# Reshaping a minibinder against a Flavobacterium intein

Our target was an intein from Flavobacterium, or possibly one domain of it. The site lay mostly on beta strands, where charged side chains sat near an exposed hydrophobic patch.

Here is the target sequence: MKIQSKLFLAISFLLITTFSFSQEKFENEKLALVNDIFHNTTRENIVSYMENKHFDTDKVEKTEYLKSGVEIEEELVFSFYLENEGELEKIEILYGKNKKIVEVTYDFYGAANTSLIEKELKDKKYKSKIDNFEILGSTVTHYIWRKSRNKNSFRTYFSNSNNTGELTYGIIE

We began with this 73-residue minibinder: MELDISEVLEVKPRSGGIVDLKVRDEDGKRKSYRLPNPIFSLLEPVDDNTVLVLLTFEIDGEEFAVPAYLPLQ

Co-folded model of the target and the binder:
Amino acid sequence: MKIQSKLFLAISFLLITTFSFSQEKFENEKLALVNDIFHNTTRENIVSYMENKHFDTDKVEKTEYLKSGVEIEEELVFSFYLENEGELEKIEILYGKNKKIVEVTYDFYGAANTSLIEKELKDKKYKSKIDNFEILGSTVTHYIWRKSRNKNSFRTYFSNSNNTGELTYGIIE
Amino acid sequence: MELDISEVLEVKPRSGGIVDLKVRDEDGKRKSYRLPNPIFSLLEPVDDNTVLVLLTFEIDGEEFAVPAYLPLQ
């Protein structure tokens, strides 16, 4: 009895530990949030989830996503807002054809927050690739962060003129 | 075809040359277009952080030009 109970507890603990190890965990709150939204929410529960995260759910902006200038297929963006220390933060969730999340974007304030995100990605062995985009002779630089086994990637961007950061997670081409 | 745009709400550069154009139509509904490699032409400066641009792009072989306020990057 005792030996079998100890073996059962050991097997149960190993199974729980193995299951928990399959999902990457982040210390940075913004990284953890976008990752959790992408992997662990549905279109049906997202409003309740975001309310529990203290986002404003009284005014959820919904935006139809169109590829050809005429609505061909239902694709939808949900936008959620949070006031944080006098600054307005935003999370946008792009839902595709099957109500599955394509990407999650978190817009926030400050270079320090952007640097902390990028430091954790480096510490977790993500490799960055530079993605430059020219607008009116100026270069807009995004960093695309990939880890060799992951199908999804992160993208970071910081605007000096606006002092705003952007973190995106999902399938980034 | 004609785009139903009453107001441009946001022009947001993405990676890979993609630009998201968020608009409000004549019925007040919010819509977003994800534009591959649009052309930005400066129309005039507006203030320290914003310029007025002409955004030129193509949908299904048809060319469109939309004026918009663009935050400086």

Every structure and binding effect I describe was computed, not measured in a laboratory.

At the outset, the binder's third strand paired with the backbone of target E64 and L66. On its first strand, K12 and R14 reached acidic target residues, while P13 rested on target F133 and I135. Each round, a script made substitutions in the best design so far. Residues belong to the binder unless I assign them to the target.

## Round 1

Against the target, the G17K, K29R, L70Y and P71Q variant was predicted to perform better than the start, and was carried forward. On strand six, L70 had only grazed target I135 and L136, whereas tyrosine packed against both. K17 and R29 found no steady partner, and Q71 just brushed target N162. The broader aromatic surface plausibly helped, though it was never tested alone.

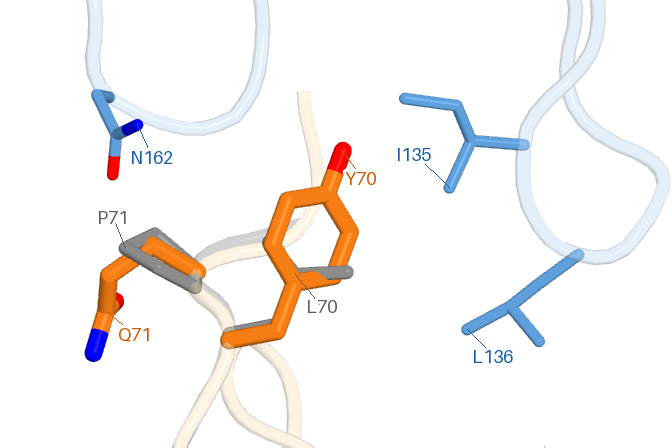
L70Y and P71Q near target I135, L136 and N162, with old side chains gray, new ones orange and target residues blue. Only one of the repeated predictions is pictured each time, with dashes for its possible hydrogen bonds; some don't hold up in repeat predictions, and the text doesn't count them.

## Round 2

My reading of the prediction was that S6A, K12R and S41T greatly weakened binding. R12 kept lysine's salt bridges to target D107 and E166 and added one to target E92, while A6 and T41 made no steady contact. But the binder shifted, and Y70 left target I135. An extra salt bridge was no guarantee of a better fit.

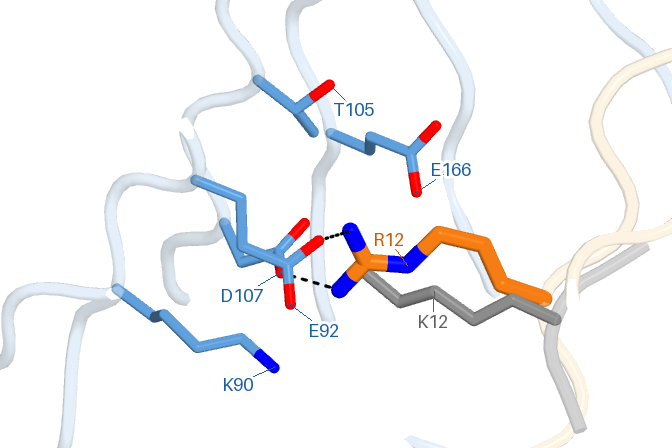
K12R among target K90, E92, D107 and E166.

## Round 3

The computed change in binding for K12D, P13D, R14I and K22S was a large decrease. The binder could no longer be placed reliably, so I had no new contacts to inspect. Removing three positive side chains that had formed salt bridges, and putting an acid where P13 had met hydrophobic residues, probably spoiled the chemical match.

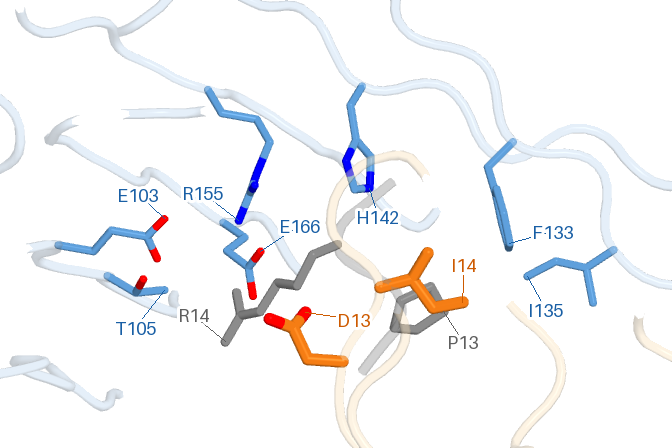
R14I and P13D with target E103, F133, I135, R155 and E166.

## Round 4

It seemed that L42E, placed in the best design so far, was inconsequential for predicted binding, so leucine stayed. Both side chains merely skimmed target L136 from strand four, perhaps leaving the new charge exposed to water.

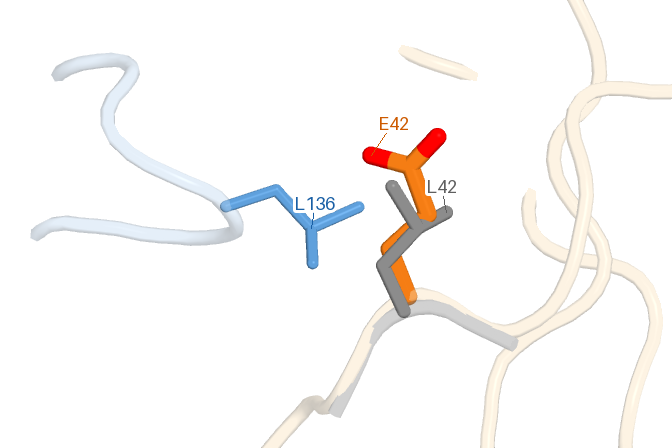
L42E beside target L136.

## Round 5

The I18K variant was predicted to outperform the best design so far, and replaced it. On strand two, isoleucine had lacked a steady partner; lysine formed a salt bridge with target E173. This substitution came alone, so it earned the credit. The new charge pair was the likeliest reason, although other contacts changed too.

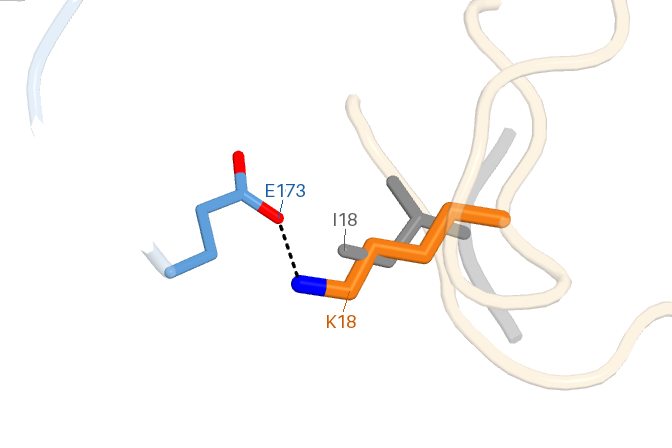
I18K beside target E173.

## Round 6

My guess from the model was that K17E left binding about unchanged, and it was set aside. By now K17 lay against target F133, and glutamate did likewise. That contact probably used the carbon stretch of either side chain, whatever charge sat at its tip.

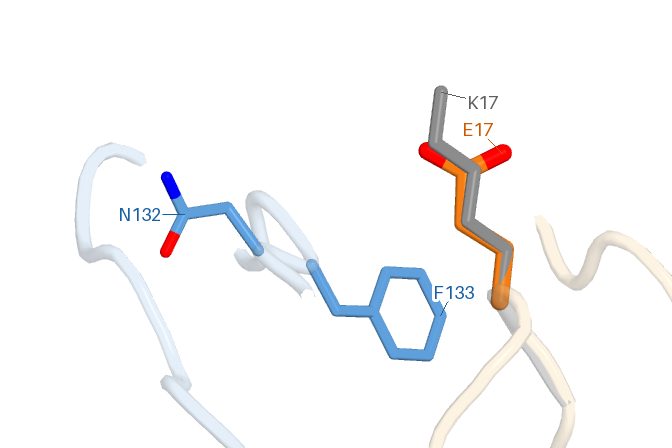
K17E near target N132 and F133.

## Round 7

For S32A, the predicted change in binding was essentially none, and serine stayed. Both residues made the same strand-pairing hydrogen bonds to target E64 and L66. These ran from backbone to backbone, which would explain why the hydroxyl was dispensable.

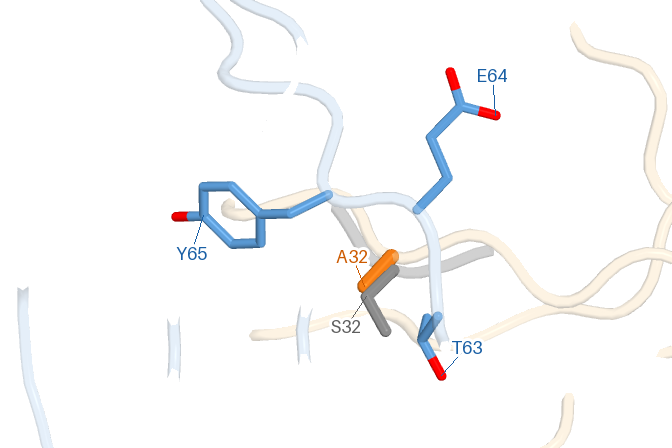
S32A alongside target T63, E64 and Y65.

## Round 8

Together, R30K, P38S and F40Y appeared unfavorable to binding in the model. On strand three, K30 actually engaged more than arginine had, forming a salt bridge with target E61, and Y40 kept phenylalanine's packing on target I135 and L136. However, loop position 38 and K17 lost target F133, and S15 lost target D131 and H142. Those losses may have outweighed the gain.

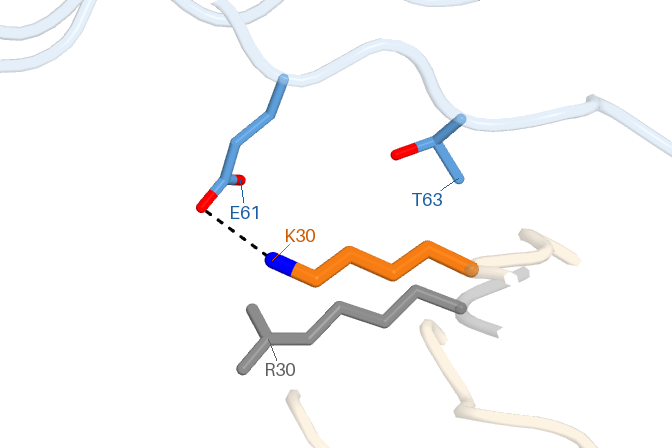
R30K near target E61 and T63.

## Round 9

The D20S, P36S, S41R and I59Y variant was predicted to perform on par with the best design so far, and was not kept. On strand five, tyrosine settled against target S68, which isoleucine had only grazed. The other three positions had little contact before or after, which may explain the indifference.

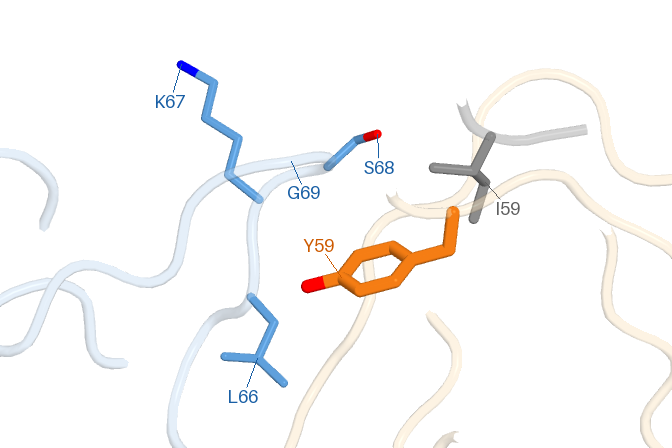
I59Y near target L66, S68 and G69.

## Round 10

I took from the prediction that K18A, D20E, Y33F and P36I left binding much the same, and none was retained. A18 gave up the bridge to target E173, and E20 approached the like-charged target E92. F33 preserved packing on target L66, and position 36 stayed marginal. New bridges, from E10 to target K90 and from R30 to target E61, may have compensated.

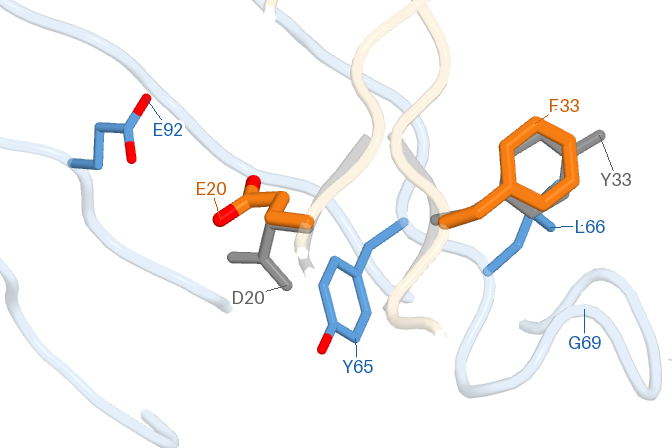
Y33F and D20E with target Y65, L66, G69 and E92.

## Round 11

The modelled binding change for K12N, R14H, L35F and L72F was a steep decrease. N12 lost the salt bridge to target D107, and H14 traded the one to target E166 for contact with target R155. F35 added packing on target G69, and F72 on target L136 and S138. I suspected that the lost charge pairs dominated.

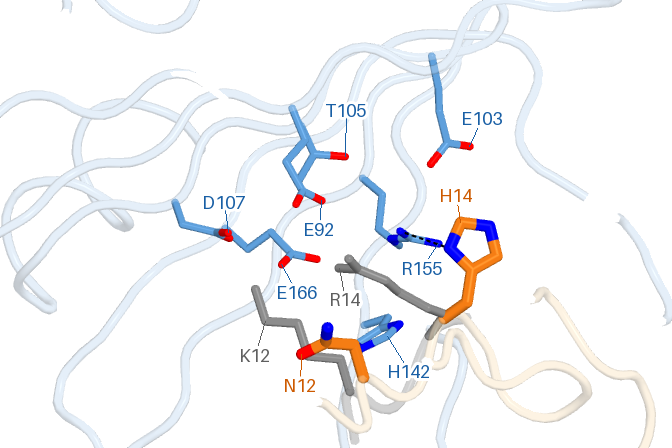
R14H and K12N among target D107, R155 and E166.

## Round 12

It seemed that L42V made little difference to predicted binding, so leucine again remained. Valine sat more snugly against target L136, yet leucine, glutamate and valine all fared alike, suggesting that this position contributed little.

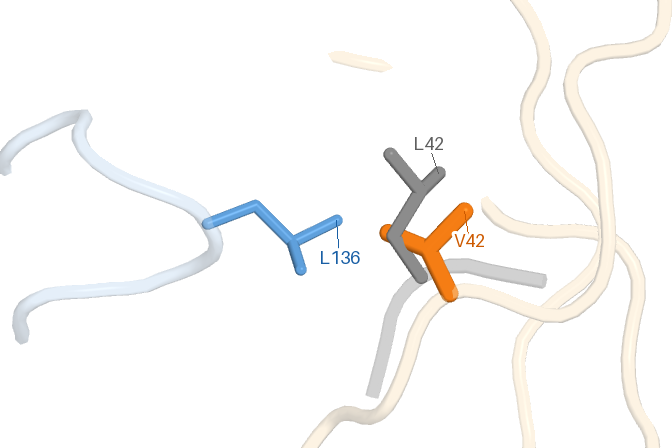
L42V beside target L136.

## Round 13

Against the target, the K31Q variant was computed to roughly match the best design so far, and was not adopted. On strand three, lysine had brushed target T63 and E64, while glutamine leaned on target L66. Apparently that contact was too modest to matter.

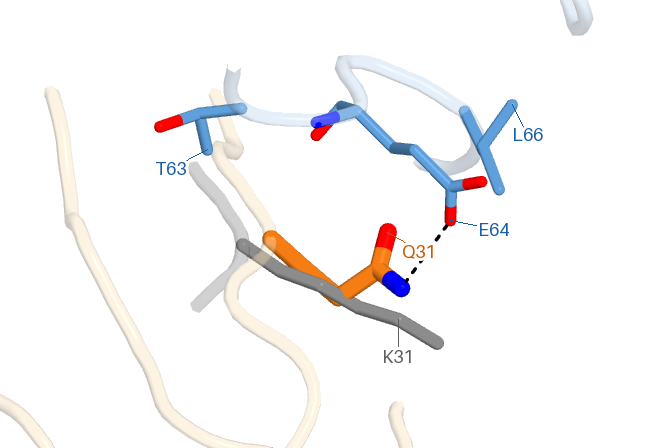
K31Q near target T63, E64 and L66.

## Round 14

My reading of the model was that S15P, S41T and L72F strengthened binding, and all three were kept. P15 retained serine's packing on target D131 and H142, possibly stiffening the end of strand one. T41 had no steady partner.

In the tail, where leucine had hardly engaged, F72 packed against target L136 and S138 and made a backbone hydrogen bond to target S161. That was an appealing explanation, but L72F had also been part of round 11's unfavorable set, and none of the three was tested alone.

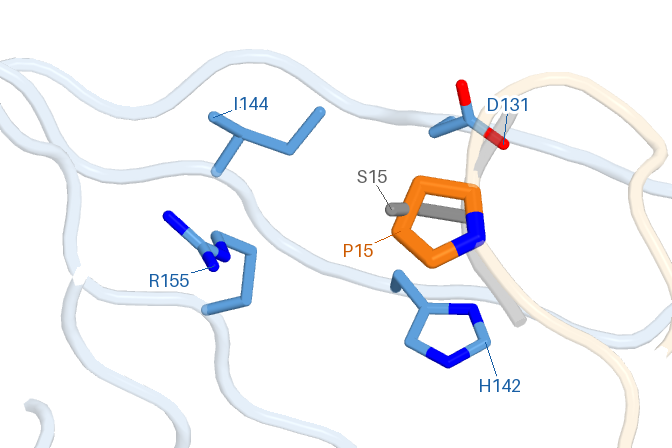
S15P among target D131, H142, I144 and R155.

## Round 15

For P13A, K17Y and D20N, the predicted change in binding was a decrease. Alanine kept proline's contacts with target F133 and V140 but lost target I135. Y17 lay on target F133 as lysine had, and N20 only just reached target Y65. Q73 also lost its hydrogen bonds to target S161. Thinner packing or a looser tail could have been responsible.

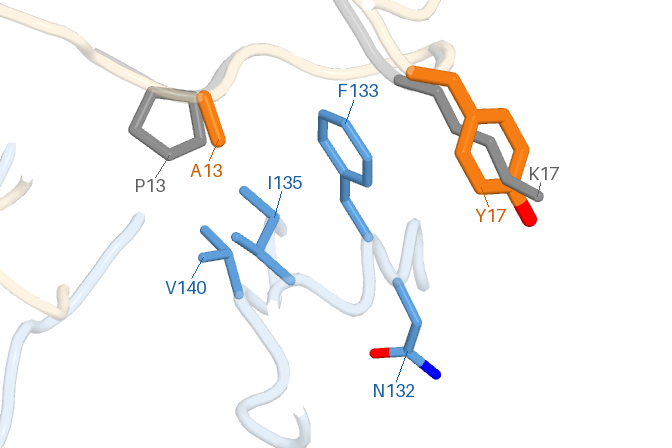
P13A and K17Y near target F133, I135 and V140.

## What this target wanted

The best design overall came from round 14 and carried G17K, K29R, L70Y, P71Q, I18K, S15P, S41T and L72F. It was predicted to bind far better than the start, with a confidently modelled interface.

Here is its sequence: MELDISEVLEVKPRPGKKVDLKVRDEDGRRKSYRLPNPIFTLLEPVDDNTVLVLLTFEIDGEEFAVPAYYQFQ

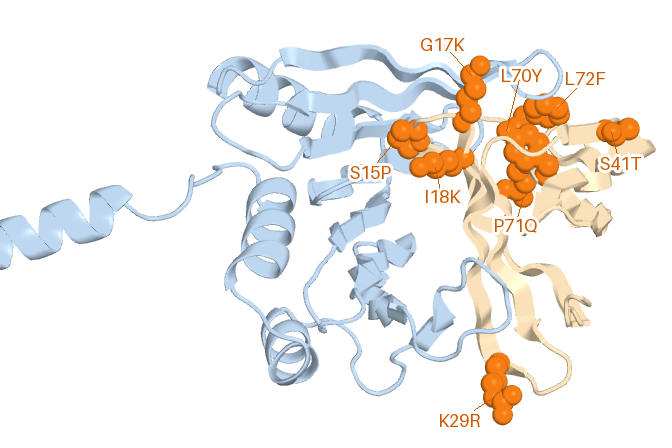
The final complex, with the target pale blue, the binder pale orange and side chains that differ from the start as orange spheres.

So what did the predictions favor? First, positive side chains facing the target's acids: K12 at target D107 and E166, R14 at target E166, and K18 at target E173, though one combination tolerated losing that last pair. K22, R30 and R34 supplied further salt bridges.

Second, they favored nonpolar and aromatic cover for target F133, I135, L136 and V140, provided by P13, V19, F40, Y70 and F72, with P15 nearby. Third, the favored design paired its backbone at positions 30 and 32 with target E64 and L66, and tied Q73 to target Y157 and S161.

Positions 17, 31, 32 and 42 tolerated the single substitutions tried. The predictions argued against combinations that disturbed K12 and R14, even one that kept the charge, and against those that thinned the packing on target F133 and I135.